Designing a nanobody against an Hpt domain-containing protein

The target was an Hpt domain-containing protein from Neolewinella agarilytica: MASGDLSFKQELIDVYLRDLTQMKRQLSKAFSERDFVSLKRVFHTLKSNAKVLGSDSLSALCLVLEKASEGKDLKRVASLLPEFSSQVKMHERDLKKSIKGLS

The starting nanobody, numbered sequentially along its chain: EVQLVESGGGLVQAGGSLRLFCAASGFTLSDDVMAWLRQAPGKRREWVALILQNGNTAYADSVKDRFTISRDNAKNTVSLQMNSLKPEDTAIYFCARALDHLRVLWGQGTQVTVSS

Structure prediction before any mutation:
């Protein structure tokens, strides 16, 4: 039933890497503008994407950030951003390695 | 029961159009990553189109600008509009949902046949 989906998984990763770049810009803008609706929306998207792509730790962190955004807790969002940035960097690195391993 | 059911396949003349539907049951479409793939006789299954949680889309080069994937959360469906069809588009078309850790839920498939 499931077969020949290597190129599908590779394309999914490629699209996510491009989308992740845009989401980082959206988060930066939303944070600077205190736009909690956009913060919640982007963290919600990242939570789901990270889970699909196998990063349970980033997904869990995005859930915490989503909830903090829902509660309009700017201090908590700000306090978690360094860890978020670190985990996103690791996620991107792992995904790029994954593409090379698939080729 | 959680499943995906494709419909809308059939026979169409080259240059024609067809719209496929994928109905989700047993779960509600919202932020799911969904895709269409196809398998021509004697060939491996290849991806055709995908739509991400945020609505961003991507297409295989062979169908770009001819096919459009869309999601209708109110109807709990994903669709594939196929325009300017060619005999090379003849295949069984499958709807797919990407699950955690790159697992995939597949539909049963629907046949599309493009005659010259």
């Amino acid at each position: 039933m499931a077969s020949g989906d290597l190129s599908f998984k590779q394309e999914l990763i490629d699209v996510y890497l491009r989308d992740l770049t845009q989401m980082k810009r959206q988060l930066s803008k939303a944070f600077s503008e205190r736009d909690f609706v956009s913060l919640k929306r982007v963290f919600h998207t990242l939570k789901s994407n990270a889970k699909v792509l196998g990063s349970d730790s980033l997904s869990a962190l995005c859930l915490v950030l989503e909830k903090a955004s829902e509660g309009k807790d700017l201090k908590r969002v700000a306090s978690l951003l360094p860890e978020f940035s670190s985990q996103v960097k690791m996620h991107e690195r792992d995904l790029k390695k994954s593409i090379k391993g698939l080729s | 029961e959680v499943q995906l059911v494709e419909s809308g396949g059939g026979l169409v003349q080259a240059g024609g159009s067809l719209r496929l539907f994928c109905a989700a049951s047993g779960f509600t479409l919202s932020d799911d990553v969904m895709a269409w793939l196809r398998q021509a006789p004697g060939k491996r299954r290849e991806w055709v189109a995908l739509i991400l949680q945020n609505g961003n889309t991507a297409y295989a080069d062979s169908v770009k600008d001819r096919f459009t994937i869309s999601r209708d959360n109110a109807k709990n469906t994903v669709s594939l509009q196929m325009n300017s069809l060619k005999p090379e588009d003849t295949a069984i078309y499958f709807c797919a949902r990407a699950l955690d850790h790159l697992r995939v839920l597949w539909g049963q498939g629907t046949q599309v046949t493009v005659s010259s």

All structures and outcomes here were predicted by computation, and none was measured in an assay.

Under Q53P+H101D, the interface was predicted to become weaker than that of the starting design, our first template. In CDR3, H101 had made backbone hydrogen bonds with target K51 and V52, rested against G54 and hydrogen-bonded to D56. Aspartate kept only the bond to V52, perhaps because its negative charge sat poorly near D56. In CDR2, position 53 touched the target only lightly with either residue.

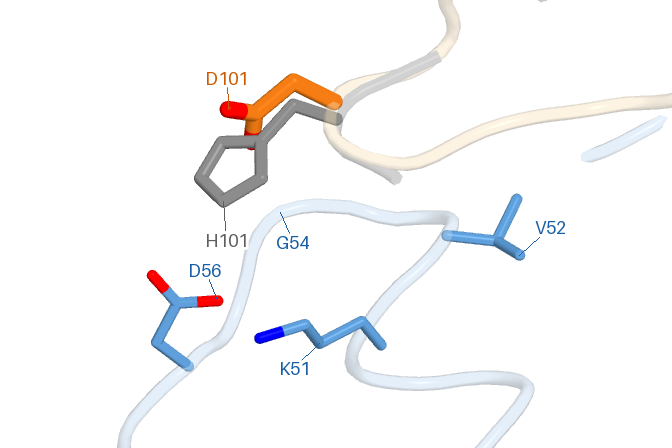
H101D is shown with target K51, V52, G54 and D56, the old side chain in gray, the new in orange and target residues in blue. These views use one predicted model apiece and draw its polar contacts as dashes; the description keeps to bonds found in a majority of the models.

The next candidate, L52N+H101F, was a large predicted regression from the template and could not be placed reliably on the target. Asparagine put a polar group where CDR2's leucine had met target V15, and phenylalanine lacked the side-chain donor that histidine could offer target D56. Either might have mattered.

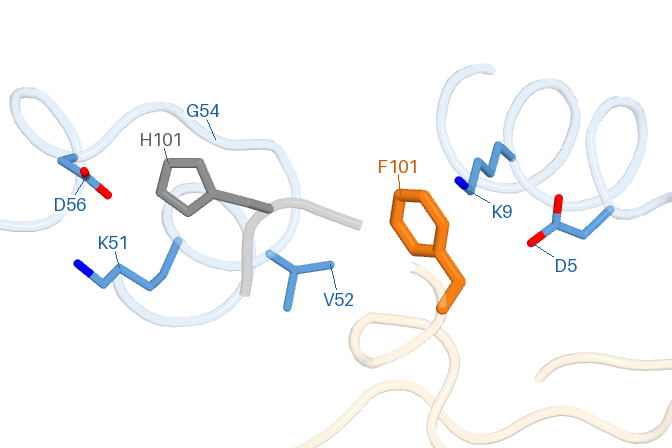
H101F is laid onto the earlier pose, near target K51, V52, G54 and D56.

After D100E+L102I, the binder showed a predicted loss in affinity. In CDR3, E100 still lay against target K51. I102 kept leucine's packing with target K9 and L53 and its backbone bond to V52, and added a backbone bond to K9. Binder Q53 also settled against target S48. These contacts did not explain the loss.

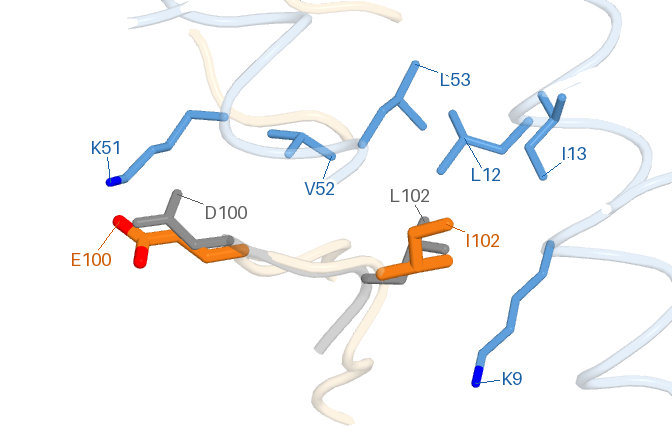
L102I and D100E are shown with target K9, L12, I13, K51, V52 and L53.

With L99T+L102E, the modelled interface became much weaker, and no dependable pose emerged. Binder L99 had only grazed target V52, whereas L102 had nestled against target K9 and L53. Placing a charge against that leucine was plausibly costly, even with a lysine nearby, although threonine's share remained unknown.

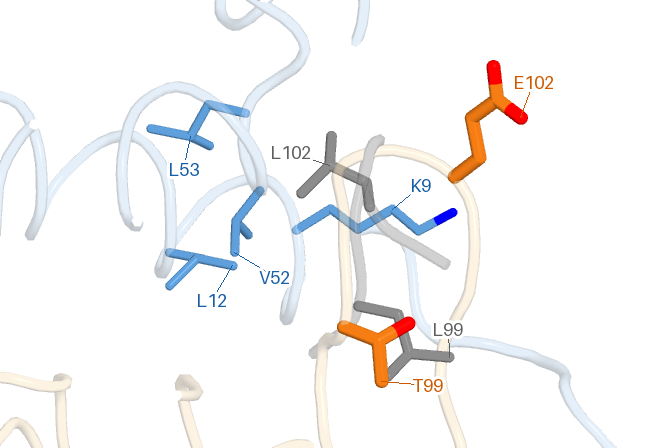
L102E and L99T are laid onto the earlier pose, near target K9, L12, V52 and L53.

V33I+Q53I came out as a predicted improvement and became the template. In CDR1, valine had touched target Y16, while the longer isoleucine reached L12 and V52. In CDR2, glutamine's glancing contacts with target T45, S48 and N49 gave way to isoleucine packed against S48. Both replacements may have buried more nonpolar surface.

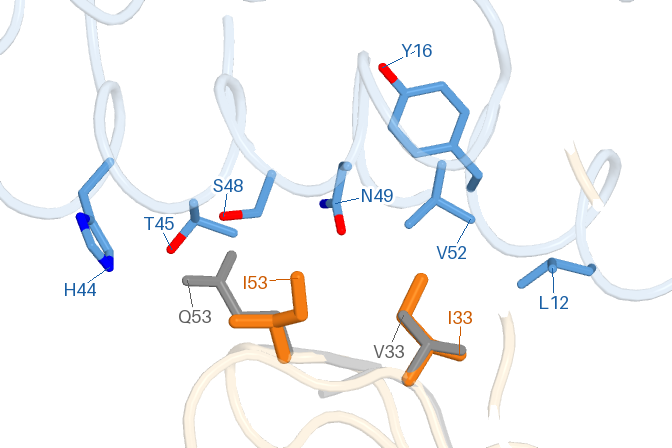
Q53I and V33I are shown with target L12, Y16, T45, S48, N49 and V52.

After H101I+L102N, predicted affinity fell far below the template's. I101 kept the backbone bond to target V52 but left K51, G54 and D56 for K9 and I13. N102 hydrogen-bonded to target K9, giving up leucine's packing and backbone bonds. Binder D31 and D100 also lost hold of target H44 and K51, respectively. The new contacts apparently could not make up for a dislodged CDR3.

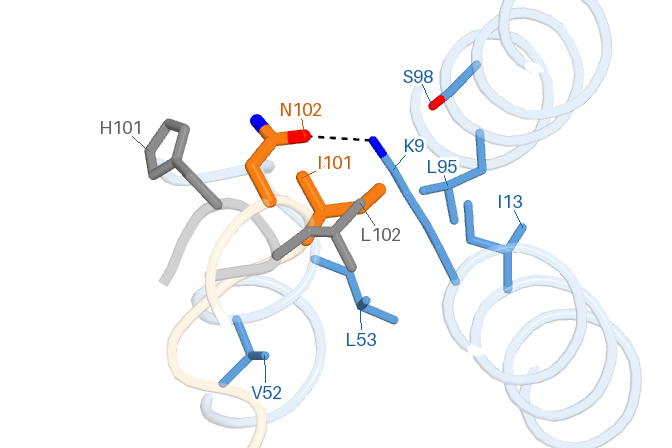
H101I and L102N are shown near target K9, I13, V52 and L53, with the old binder laid onto the new pose.

Under I33F+V104P, the interface was predicted to weaken greatly. Phenylalanine kept isoleucine's contacts with target L12 and V52 and added Y16, N49 and L53, while proline lost CDR3's light touch on target F8 and K9. The pose shifted, separating binder D31, L37 and D100 from target H44, F8 and K51, respectively. The ring may have been too bulky, or proline may have bent the loop.

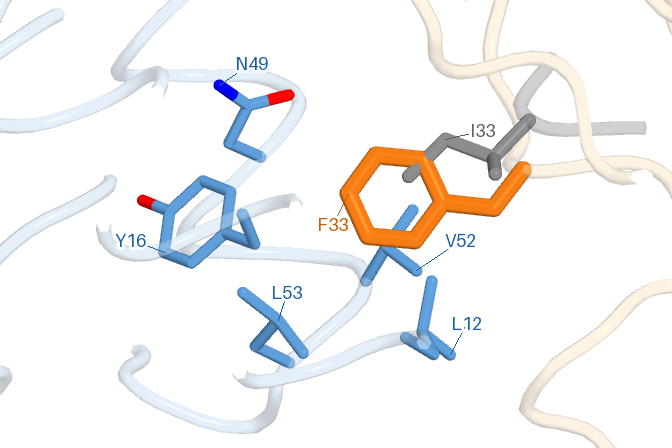
I33F is shown with target L12, Y16, N49, V52 and L53.

For D31P+V104R, the prediction was a severe regression, with no trustworthy pose. Proline could not supply the hydrogen bond that D31, in CDR1, had made to target H44. Arginine brought a long, positive side chain to a spot beside target F8 and K9, where crowding or repulsion was possible. The two effects could not be separated.

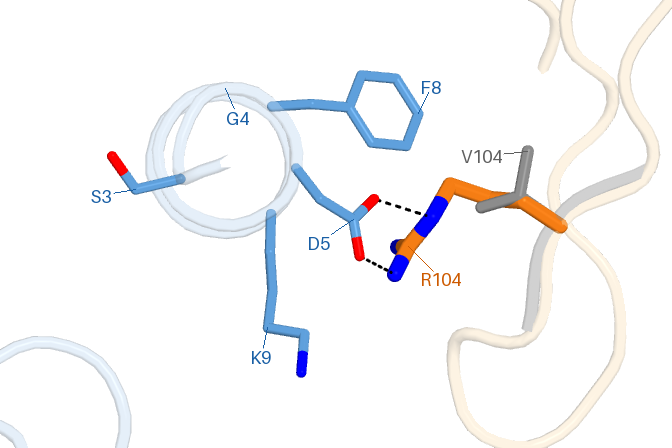
V104R is shown with target S3, G4, D5, F8 and K9.

After D32S+N56P+D100E, the binder showed a predicted gain in affinity, and this candidate became the template. Position 32 in CDR1 had no lasting contact before or after. Proline in CDR2 gave up a hydrogen bond to target D19, and E100 stayed against target K51. Elsewhere, binder L50 and N54 picked up target E11 and T45, respectively, while L102 lost a backbone bond to target K9. Loop shape may have helped, but the contacts offered no clear cause. D100E had now appeared in both a losing and a winning candidate.

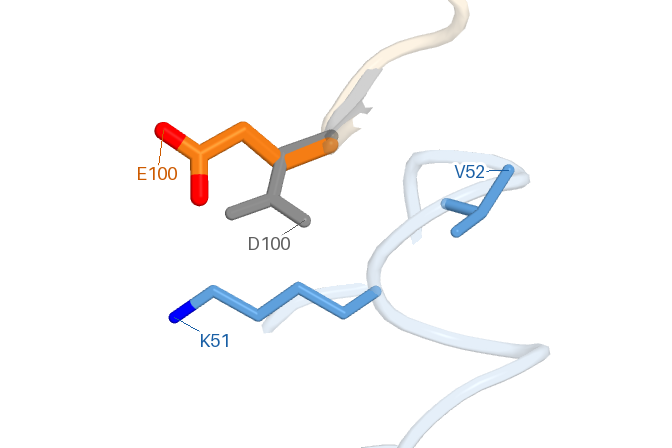
D100E is shown with target K51 and V52.

Under L99F+V104I, the modelled interface became neither stronger nor weaker, so the template stayed. F99 merely brushed target V52, as leucine had. I104 packed against target F8 and K9, where valine had only skimmed F8. Extra bulk at these CDR3 positions seemed to buy little.

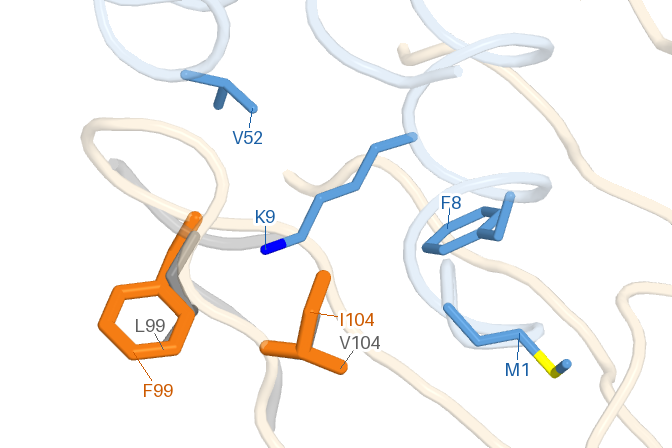
V104I and L99F are shown with target M1, F8, K9 and V52.

N54S+A98P was computed to be an improvement and took over as the template. In CDR2, the smaller serine preserved asparagine's hydrogen bond to target D19 while shedding its contact with T45. At the base of CDR3, alanine had scarcely reached target L12 and V52, whereas proline lay against F8 and L12. Its ring may have filled a nonpolar gap and steadied the loop, though serine could also have contributed.

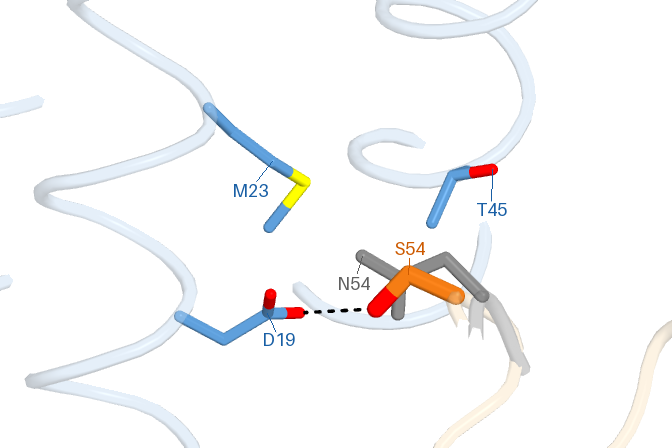
N54S is shown with target D19, M23 and T45.

After I33F+L52I, the binder lost predicted affinity. F33 reached beyond target L12 to N49, V52 and L53, and binder I52 kept leucine's contacts with target V15 and D19. Both candidates carrying F33 had now touched more of the target yet fared worse. That suggested a size limit, although the ring was never tried alone.

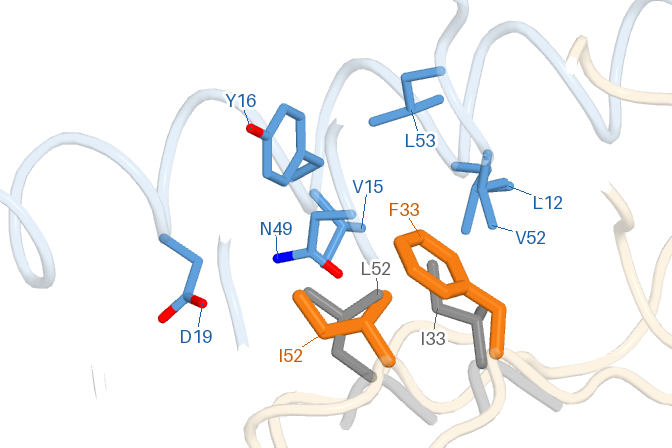
I33F and L52I are shown with target L12, V15, Y16, D19, N49, V52 and L53.

Under I33V+S54N+P98A, which restored the starting residues at those positions, the predicted interface became much weaker. Valine still met target L12, and asparagine kept the bond to target D19 and regained T45. Alanine, however, lost proline's packing against target F8 and L12. The result supported I33, S54 and P98 as a set, probably in part for their fit against that nonpolar patch.

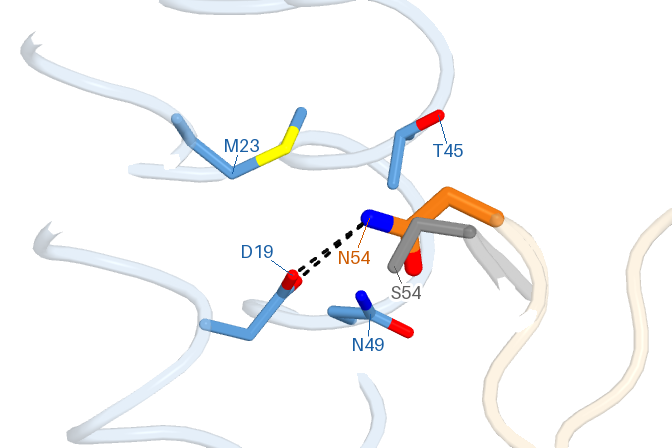
S54N is shown with target D19, M23, T45 and N49.

L52R+I53H registered as a large predicted regression. Arginine retained leucine's contacts and added a salt bridge to target D19, while histidine stayed against target T45 and added a hydrogen bond to it. Meanwhile, binder S54 lost its bond to D19, and P98 came away from target F8. The new polar bonds may not have repaid those losses and the cost of shedding water.

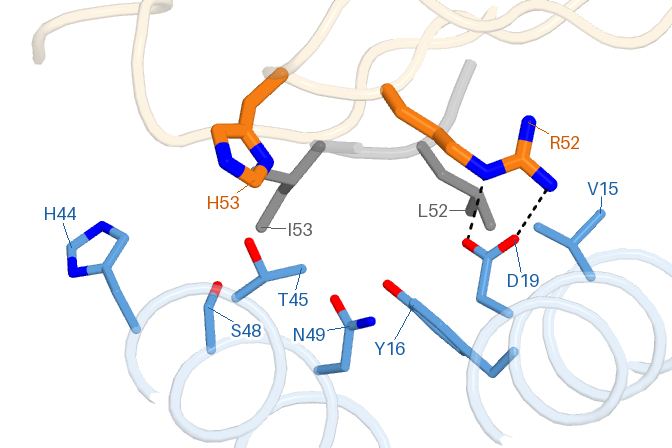
L52R and I53H are shown with target V15, Y16, D19, H44, T45, S48 and N49.

After I53L+L99I, the model indicated a loss in affinity. Binder position 53 still rested on target T45, and position 99 still only grazed target V52. These replacements merely moved a side-chain branch, and the unchanged contacts left the decline unexplained.

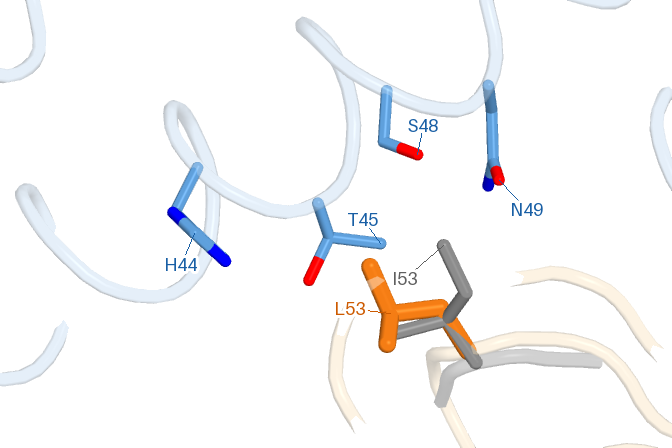
I53L is shown with target H44, T45, S48 and N49.

Under L50I+H101Y, the interface was predicted to stay about as strong, and the template was kept. In CDR2, I50 held on to target E11 and exchanged V15 for F8 and L12. Tyrosine reproduced histidine's contacts with target K51, V52, G54 and D56. Among the replacements tried at 101, only tyrosine combined a ring with a hydrogen-bond donor, which may be why it could stand in.

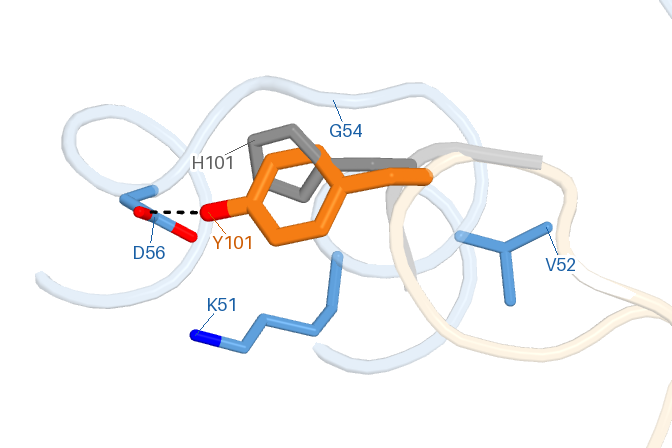
H101Y is shown with target K51, V52, G54 and D56.

L50Y+L52P proved a steep predicted regression. Y50 kept target V15 but lost E11. P52 lost V15 and scarcely reached target D19, and binder S54 lost its bond to D19. A bulky ring and a constrained backbone together probably spoiled the fit of CDR2 along this helix.

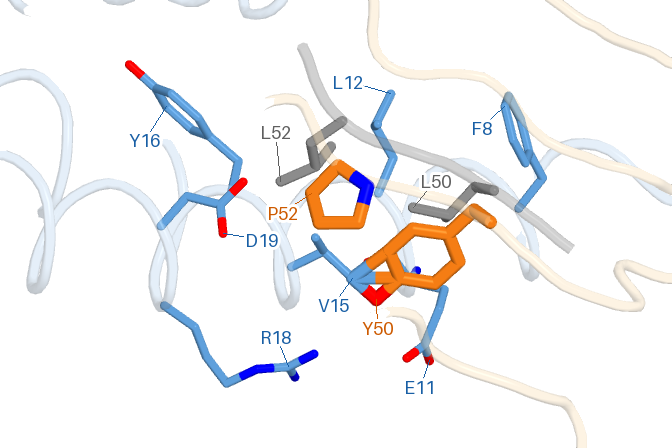
L50Y and L52P are shown with target F8, E11, L12, V15, Y16, R18 and D19.

After A35L+V104D, predicted affinity was on a par with the template's, which remained in place. In CDR1, leucine met target F8 as alanine had, while D104 lost valine's faint contact with it. Binder P98 gained target V52, but binder I33, L37 and L50 lost target L12, F8 and V15, respectively. The larger leucine seemed to redistribute packing without improving it.

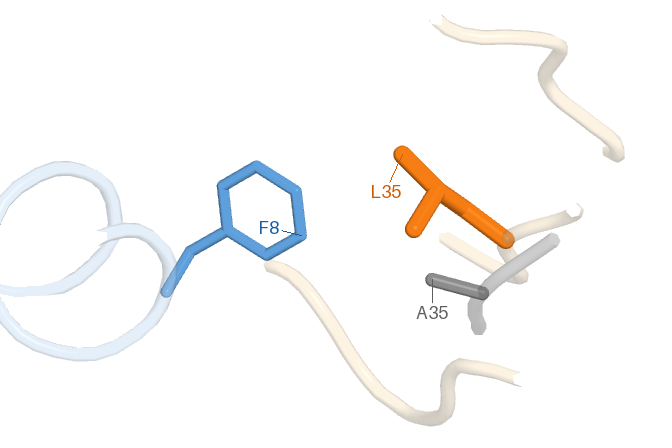
A35L is shown with target F8.

The best design therefore carried D32S+V33I+Q53I+N54S+N56P+A98P+D100E. It was predicted to bind far better than the starting nanobody, with a confidently modelled interface.

Its sequence was: EVQLVESGGGLVQAGGSLRLFCAASGFTLSDSIMAWLRQAPGKRREWVALILISGPTAYADSVKDRFTISRDNAKNTVSLQMNSLKPEDTAIYFCARPLEHLRVLWGQGTQVTVSS

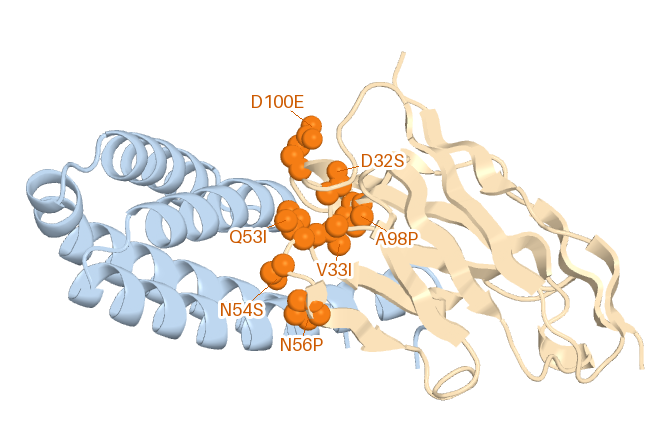
The whole final complex is shown with the target in pale blue, the binder in pale orange and side chains that differ from the start as orange spheres.

So what did this target want from a binder? The predictions favored compact nonpolar side chains against its helical face: binder I33 and P98 at target L12, and A35, L37, W47 and P98 around target F8. They favored leucines at binder 50 and 52 along target V15, and isoleucine at 53 against target T45. Polar contacts flanked this packing, with binder S54 bonded to target D19, D31 to target H44, and framework R45 forming a salt bridge with target D5, which W106 also touched.

In CDR3, the predictions favored keeping the backbone bonds to target K51 and V52, with histidine or tyrosine at 101 donating to target D56, and leucine at 102 against target K9 and L53. Positions 99 and 104 appeared to offer little to gain.

They argued against phenylalanine at 33, polar or charged residues at 52 and 102, and anything that broke the S54 bond. Proline depended on its location, appearing in improved candidates at 56 and 98 and in poorer ones at 31, 52, 53 and 104. Because replacements always came in groups, these preferences remained inferences, but together they favored a close fit over simply adding contacts.